The target is an acetyltransferase from Bacillota: MQHKGTQILETERLILRPFQATDVEPVFQNWTSDEKVTTYLTWPTHQTLQDTEDYVQFCLQSYSQEKTYRWVIELKENQQPIGDISVVSLDERVQAAELGWVLGSKWWGQGYMPEALEAVTHFLLEEVGCLRITAVHDSENRPSGRVMEKVGMTYEGTLRQAARNNRGFVDIAVYSLLHSDRKSR

The starting design is a 70-residue minibinder: MELSEATKRHLRLWMGYYGITDKDEVDRIIAEAEALAAEGAESIDIAGEQVSFDEDKSFEQVKRILRNRN

Computed backbone of the complex, before any changes:
């Protein structure tokens, strides 16, 4: 793998960019404080701006490493941060990356996450040299499974009681995308 | 030793992950961590796990738990 860090990516409607210190308030407003968004996530809804500032500062600290892949999803139309997408783990022995993401509830159902994922998966497979991308979801989070299918990921199975999130112990559905699944290399 | 601001941020993020969000309780635990570090301790138990006072180690600990799984 040739690690490049969090490069700016552009799509039709989106800019994918690193977190910035000025993101704290819109991130808090747009997704981290919203219980609808955090239901299937592993950490609790943020209660104060300080909670989100701690998270954003953690993200800023992470960019010193070229193995960090953590994007804010910014809507071009109004420059609003609407969500984030990141590599949550790397297994360099098999050149694999696991993705995680979140989108503010105001922007659900408009194809933004599939659009962002297509850009991120292309970057990781074609520029970074990943051979395998994975994503997992709480088995009851069916909209997330549909997003994974829209970007061409293959269902691999469900692991029983394999994770903990805000619902407690949950089953995890596993999806993958291989470099060899694509027609272009 | 004195805890860095980054290490205290990691401790707060760890506490939030485990549902410790009351401001007075969070402040109390940070003060305990500062006292332990001053006495030469290298970590503090939060929710049954040892969180390191070493900034690089606590960064990696927090990175493992701050995952946006769907």
């Amino acid at each position: 793998m040739q690690h490049k860090g969090t490069q700016i990516l552009e799509t039709e409607r989106l800019i994918l960019r690193p977190f910035q210190a000025t993101d704290v308030e819109p991130v808090f407003q747009n997704w981290t404080s919203d219980e609808k968004v955090t239901t299937y996530l592993t950490w609790p809804t943020h209660q104060t701006l300080q909670d989100t500032e701690d998270y954003v500062q953690f993200c800023l600290q992470s960019y010193s490493q070229e193995k960090t892949y953590r994007w804010v999803i910014e809507l071009k139309e109004n420059q609003q941060p609407i969500g984030d997408i990141s590599v949550v783990s790397l297994d360099e022995r098999v050149q694999a990356a696991e993705l995680g993401w979140v989108l503010g509830s105001k922007w659900w159902g408009q194809g933004y996450m599939p659009e962002a994922l297509e850009a991120v998966t292309h970057f990781l497979l074609e520029e970074v040299g990943c051979l395998r991308i994975t994503a997992v979801h709480d088995s009851e989070n069916r909209p997330s499974g549909r997003v994974m299918e829209k970007v061409g990921m293959t269902y691999e199975g469900t692991l029983r009681q394999a994770a903990r999130n805000n619902r407690g112990f949950v089953d995890i559905a596993v999806y993958s995308l291989l470099h060899s699944d694509r027609k272009s290399r | 030793m004195e805890l860095s601001e980054a290490t205290k941020r990691h401790l707060r993020l760890w506490m939030g992950y485990y549902g410790i969000t009351d401001k007075d309780e969070v402040d109390r635990i940070i003060a305990e961590a500062e006292a332990l570090a001053a006495e030469g301790a290298e970590s503090i138990d939060i929710a049954g796990e040892q969180v390191s006072f070493d900034e690089d180690k606590s960064f990696e600990q927090v990175k493992r738990i701050l995952r946006n799984r769907n």

The site has two parts. Binder helices 1 and 3 meet a target helix bearing D54, Q57, F58 and Q61, with several side chains gathered around the F58 ring. The binder's tail, residues 67 to 70, reaches across to target strands carrying V88, E98, W101 and V136, beside the target loop containing T42, W43 and P44. All structures and outcomes here are computed rather than measured, with each effect judged by comparing predicted interfaces.

## Variant 1: K23R

Binder K23, in helix 2, has no steady contact with the target. With arginine there, the design is far less likely to bind, by the model, and no reliable complex emerges. The charge is unchanged, and the contacts offer no explanation.

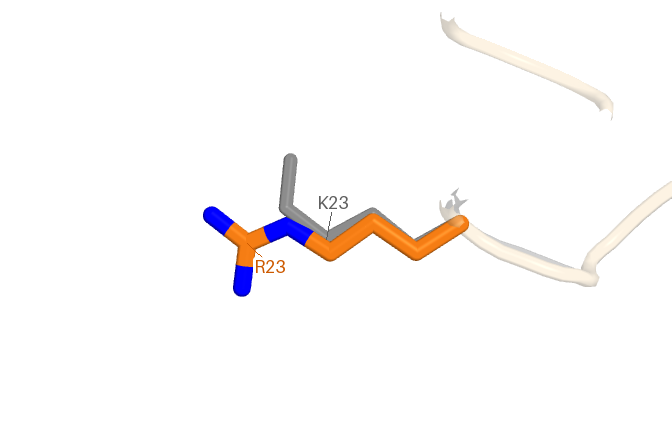
K23R laid onto the earlier pose, with the old side chain gray and the new one orange; target residues, blue in other close-ups, are too distant to appear. In every panel, a dashed line is a polar contact in that particular model; the text counts only contacts that most of the models share.

## Variant 2: V62I

Binder V62, in helix 3, rests against target F58, and isoleucine enlarges it by one carbon. The substitution is predicted to be harmless but brings no gain, so it is not kept. I62 still meets the ring, while binder L66 loses it and binder R69 picks up target T42. The extra bulk may simply redistribute the packing.

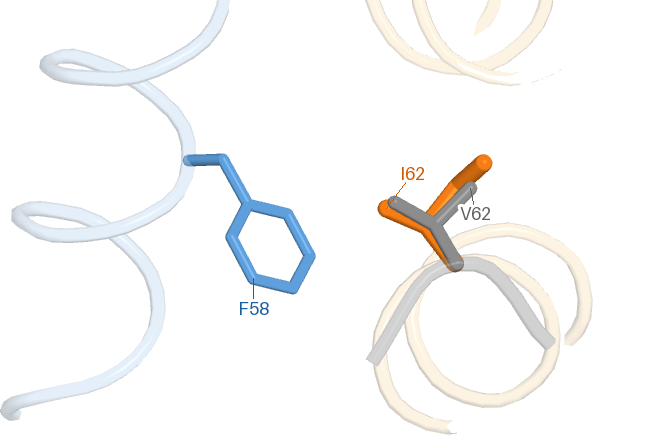
V62I beside target F58.

## Variant 3: R12K, L13D, F59W

In binder helix 1, R12 forms a salt bridge with target D54, and L13 lies against target D54 and F58. Binder F59, in helix 3, touches target F58, Q61 and S62. Predicted affinity is much lower after these substitutions, and the binder's placement becomes uncertain. An aspartate between an acid and an aromatic ring looks unfavorable, though its effect is not isolated.

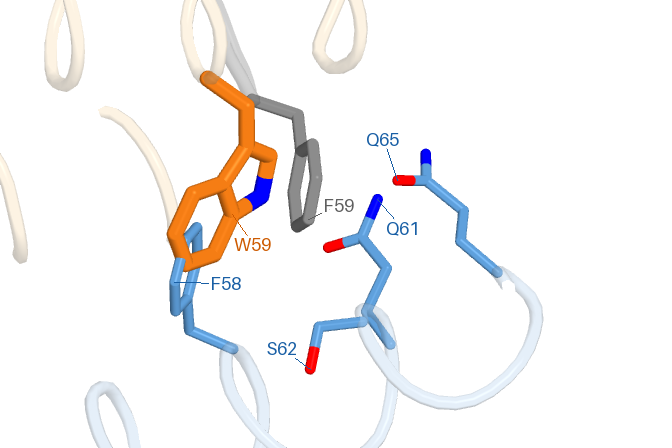
F59W overlaid on the earlier pose, with target F58, Q61, S62 and Q65.

## Variant 4: A6K, I65N, N68I

Binder A6 in helix 1 and I65 in helix 3 make no lasting target contact, whereas N68 in the tail hydrogen-bonds to target D84. The combination is predicted to be very harmful, leaving no dependable binding mode. Isoleucine cannot supply that side-chain bond, and asparagine may destabilize helix 3; either could contribute.

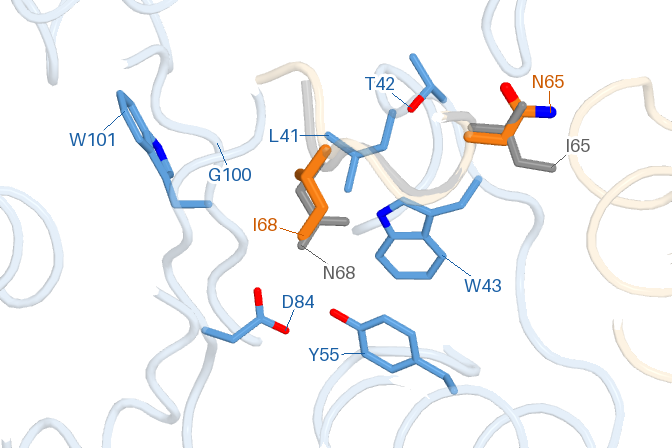
N68I and I65N, with target residues including W43, Y55, D84 and W101.

## Variant 5: L13K

This substitution offers a positive charge where binder L13 touches target D54 and F58. By the model, the variant is much less likely to bind, and it has no trustworthy pose. Lysine could in principle pair with the aspartate, but leucine's nonpolar packing probably matters more.

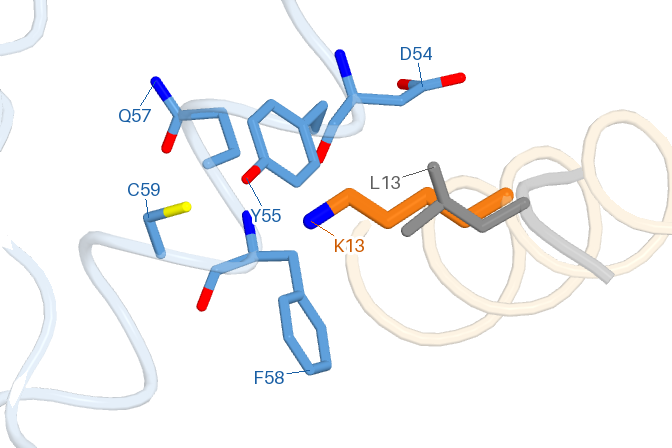
L13K superimposed on the earlier pose, near target D54, Y55, Q57 and F58.

## Variant 6: R9Y, F59L, N70V

Binder R9, in helix 1, lies along target D54 and Q57, and binder F59 covers the patch around target F58. The terminal N70 hydrogen-bonds to the backbone of target W101 and, through its own backbone, to target D138 and N141. Predicted affinity falls steeply, and the model cannot settle the complex. With both helices and the tail altered together, no single cause can be assigned.

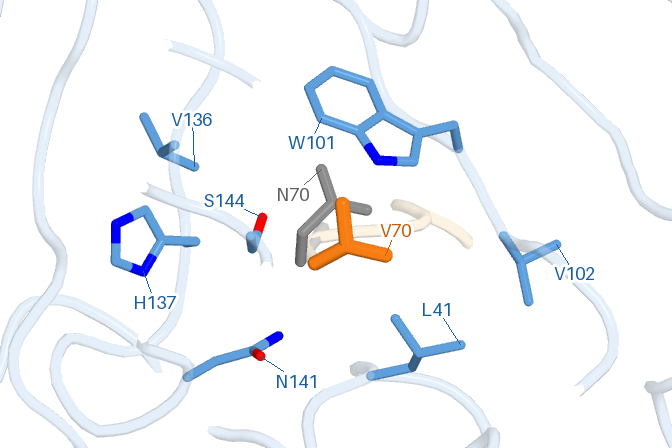
N70V among target W101, V136, H137 and N141.

## Variant 7: R9E, L13H, R69E

Binder R9 and L13 both touch target D54, while R69 in the tail pairs with target E98 and leans on V136. These substitutions are predicted to be strongly harmful, and no convincing interface remains. Each new glutamate would face a target acid, so repulsion is plausible, perhaps compounded by the more polar histidine.

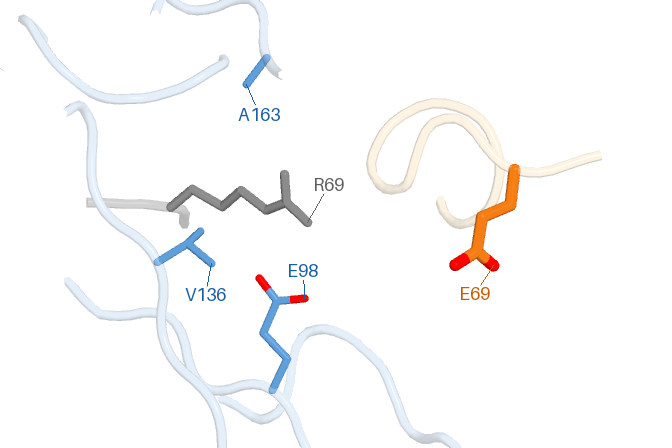
R69E placed on the earlier pose, with target E98, V136 and A163.

## Variant 8: R67K

Binder R67 begins the tail, touching target V88 and hydrogen-bonding through its backbone to target T42. Lysine leaves the design far less likely to bind, by the model, with no well-defined placement. Both the charge and the backbone groups are retained, so the contacts do not account for this.

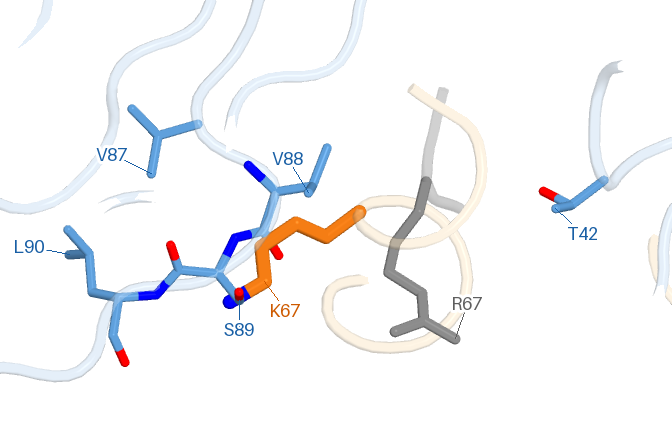
R67K laid over the earlier pose, beside target T42, V88 and S89.

## Variant 9: F59L

Here binder F59, which meets target F58, Q61 and S62, is changed on its own. Predicted affinity is lower. Leucine keeps target F58 and Q61 but no longer reaches S62, suggesting that the broad phenyl ring covers this surface better than a smaller aliphatic group.

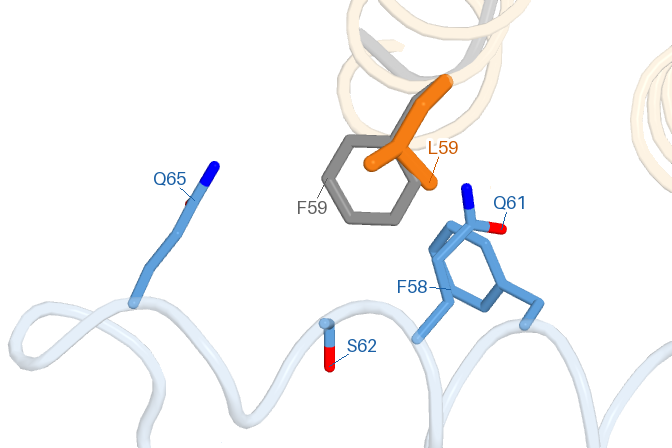
F59L facing target F58, Q61, S62 and Q65.

## Variant 10: H10A, Y17I, Y18E

All three positions lie in binder helix 1. H10 hydrogen-bonds to target Q61, Y17 grazes target T42, P44 and R164, and Y18 just reaches that same arginine. The set is predicted to be very harmful, so the starting design remains the running best. There is no reliable pose to inspect, but losing the histidine's bond or the tyrosines' bulk could be responsible.

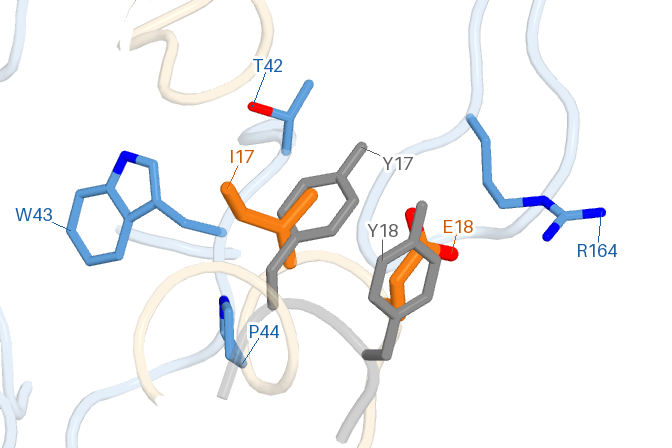
Y17I and Y18E near target T42, W43, P44 and R164.

## Variant 11: G16L, N68H, N70P

Binder G16, in helix 1, only brushes target P44. In the tail, N68 bonds to target D84, and N70 to target W101, D138 and N141. Predicted affinity is much higher, and all three substitutions are carried forward in the new running best.

L16 now packs against target P44, H46 and D51. H68 sits against target W43 and Y55, hydrogen-bonds to Y55 and D84, and pairs its backbone with that of target W101. P70 gives up the asparagine's bonds and rests on target G100 and W101. Added packing at 16 and 68 plausibly outweighs that loss, although the contributions cannot be separated.

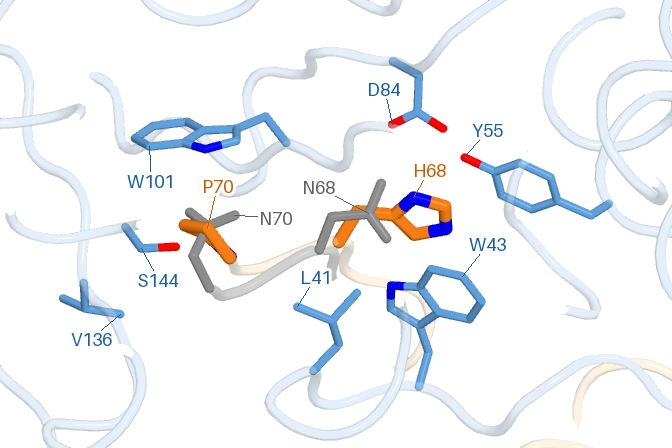
N70P and N68H, with target residues including W43, Y55, D84 and W101.

## Variant 12: H10Y, R12Y, E60F

Large aromatic groups replace binder H10, which bonds to target Q61, binder R12, which pairs with target D54, and E60 in binder helix 3, which skims target Q65. By the model, this variant is much less likely to bind than the running best, and its position is unresolved. Loss of the salt bridge and crowding by the rings are both possible reasons.

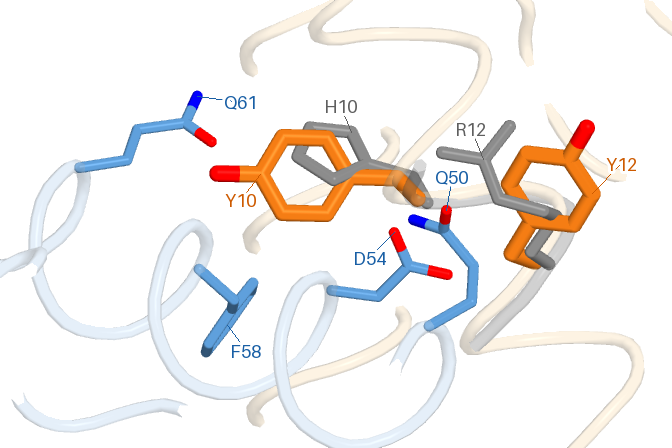
R12Y and H10Y overlaid on the earlier pose, with target Q50, D54, F58 and Q61.

## Variant 13: R67Q

Glutamine removes the charge from binder R67, the neighbor of target T42 and V88. Predicted affinity is essentially unchanged, and the running best keeps arginine. Q67 preserves both contacts. Binder H68 gains a hydrogen bond to target W43, while binder P70 gains a backbone bond to target D138 and loses G100. Positive charge seems dispensable here, which leaves the lysine result, obtained on the starting design, unexplained.

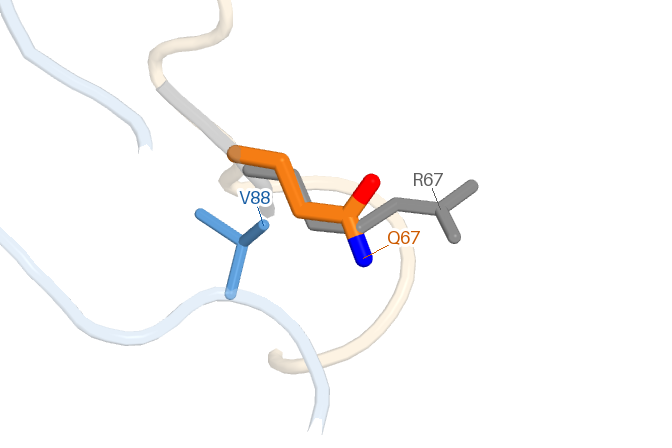
R67Q next to target V88.

## Variant 14: L16V, E55N, P70M

Binder L16 contacts target P44, H46 and D51, E55 in binder helix 3 lightly touches target Q61, and binder P70 lies on target G100 and W101. Together the substitutions are predicted to be harmful. V16 hardly reaches leucine's partners, and binder H68 loses its bond to target D84. N55 does bond to target Q61, and M70 meets target L41, W101 and V102, but these gains may not repay the lost packing at 16.

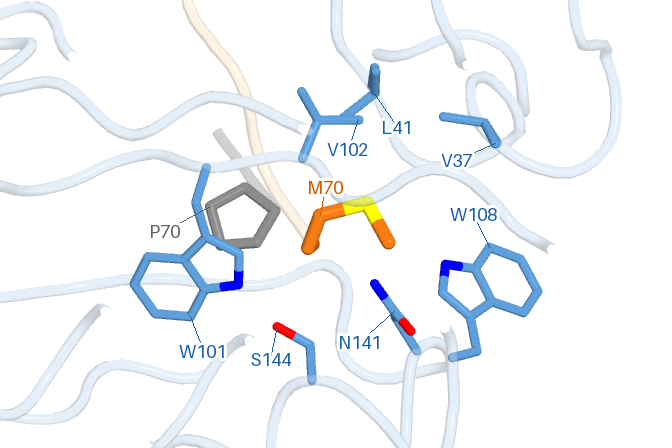
P70M amid target residues including L41, W101 and V102.

## Variant 15: F59I, E60A, R67E

Binder F59 spans target F58, Q61 and S62, binder E60 grazes target Q65, and binder R67 engages target T42 and V88. Predicted affinity drops sharply. I59 retains only target F58, A60 has no steady partner, and E67 keeps target V88 but loses the backbone bond to T42. Reduced coverage at 59 would agree with F59L, though the other changes may add to the cost.

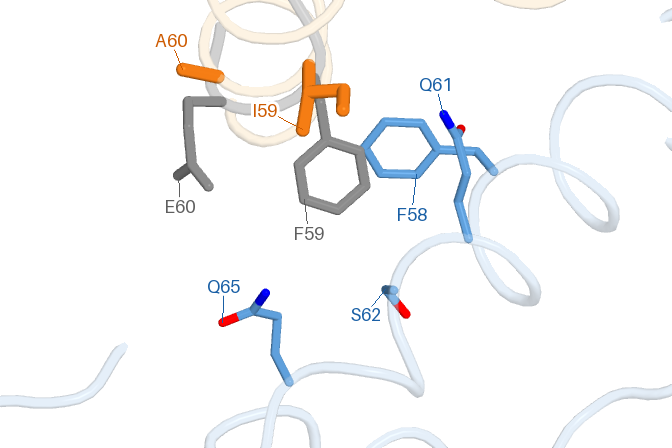
F59I and E60A opposite target F58, Q61, S62 and Q65.

## Variant 16: P70Q

A flexible amide side chain replaces the binder's terminal proline, which rests on target G100 and W101. The variant is more likely to bind, by the model, and becomes the running best.

Q70 hydrogen-bonds to the backbones of target W101 and V136, packs against W101 and M148, and uses its own backbone to bond with target D138 and N141. Binder R69 gains backbone bonds to target T42, and binder Y17 settles onto target P44, although binder H68 loses its bonds to target Y55, D84 and W101. Glutamine probably helps by bridging backbone groups that proline's side chain cannot bond to.

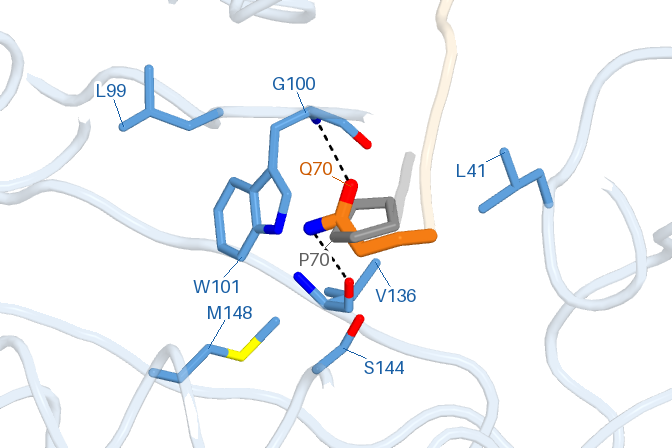
P70Q among target G100, W101, V136 and M148.

## Variant 17: F59W

Tryptophan now replaces binder F59 alone, putting a larger ring against target F58, Q61 and S62. It is predicted to be very harmful. W59 touches target Q57, F58 and Q61 but not S62. Binder L13 loses target F58, and binder E60 and K63 lose hydrogen bonds to target Q65. The indole seems too bulky to fit without disturbing its neighbors.

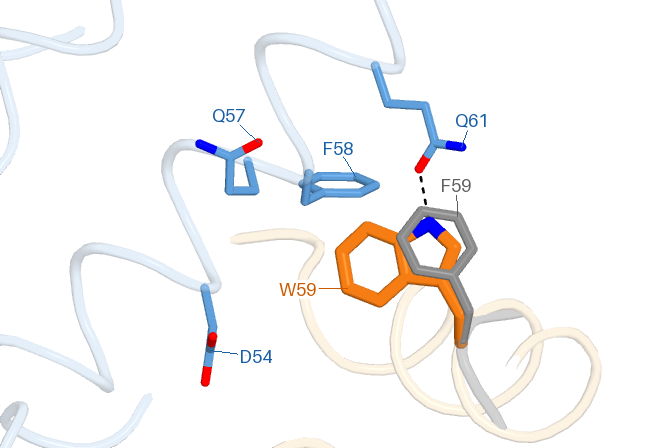
F59W with the old binder laid onto the new pose, beside target D54, Q57, F58 and Q61.

## Variant 18: L13F

In the running best, binder L13 nestles against target D54, Y55 and F58. Phenylalanine gives a far lower predicted affinity and is not kept. Of those partners, F13 retains only Y55, while binder T21 picks up target Q47. Taken with L13K, this suggests that the position needs leucine's shape as well as its nonpolar character.

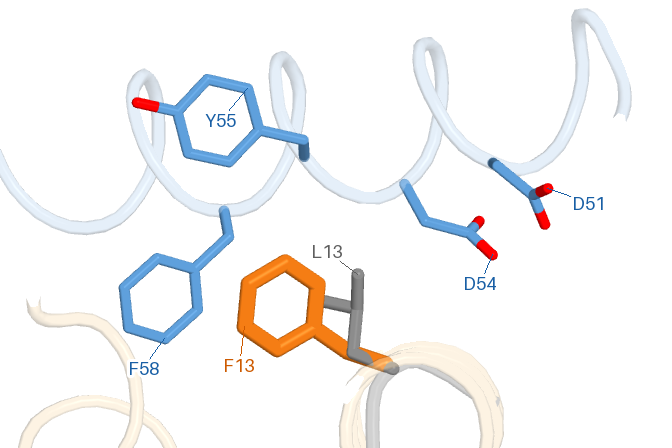
L13F with target D51, D54, Y55 and F58.

## The final design

The best design overall is variant 16, which carries G16L, N68H and N70Q relative to the start and has a much higher predicted affinity: MELSEATKRHLRLWMLYYGITDKDEVDRIIAEAEALAAEGAESIDIAGEQVSFDEDKSFEQVKRILRHRQ

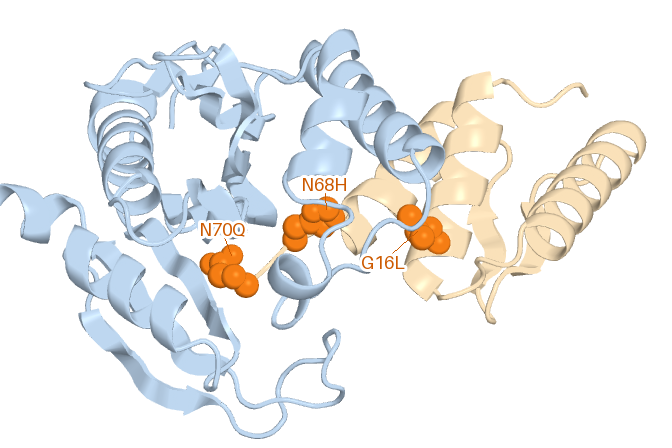
The whole final complex, with the target pale blue, the binder pale orange and side chains that differ from the start as orange spheres.

The predictions favor a closely fitted nonpolar cluster around target F58, built from binder L13, F59, V62 and L66. Leucine at 13 and phenylalanine at 59 outperform every replacement tried, while 62 tolerates isoleucine. Around that cluster, binder R12 pairs with target D54, binder R9 and H10 bond to target Q61, and binder E60 and K63 bond to target Q65.

They also favor leucine at binder position 16, reaching target P44 and D51, together with histidine at 68, against target W43 and Y55, though neither is tested alone. The tail is modelled best with arginine or glutamine at 67, arginine at 69 facing target E98, and glutamine at 70 bonding to the target backbone. The changes they discourage are charge or aromatic bulk at 13, a smaller or larger side chain at 59, lysine at 67 and, on the weaker evidence of combined substitutions, acids facing target D54 or E98.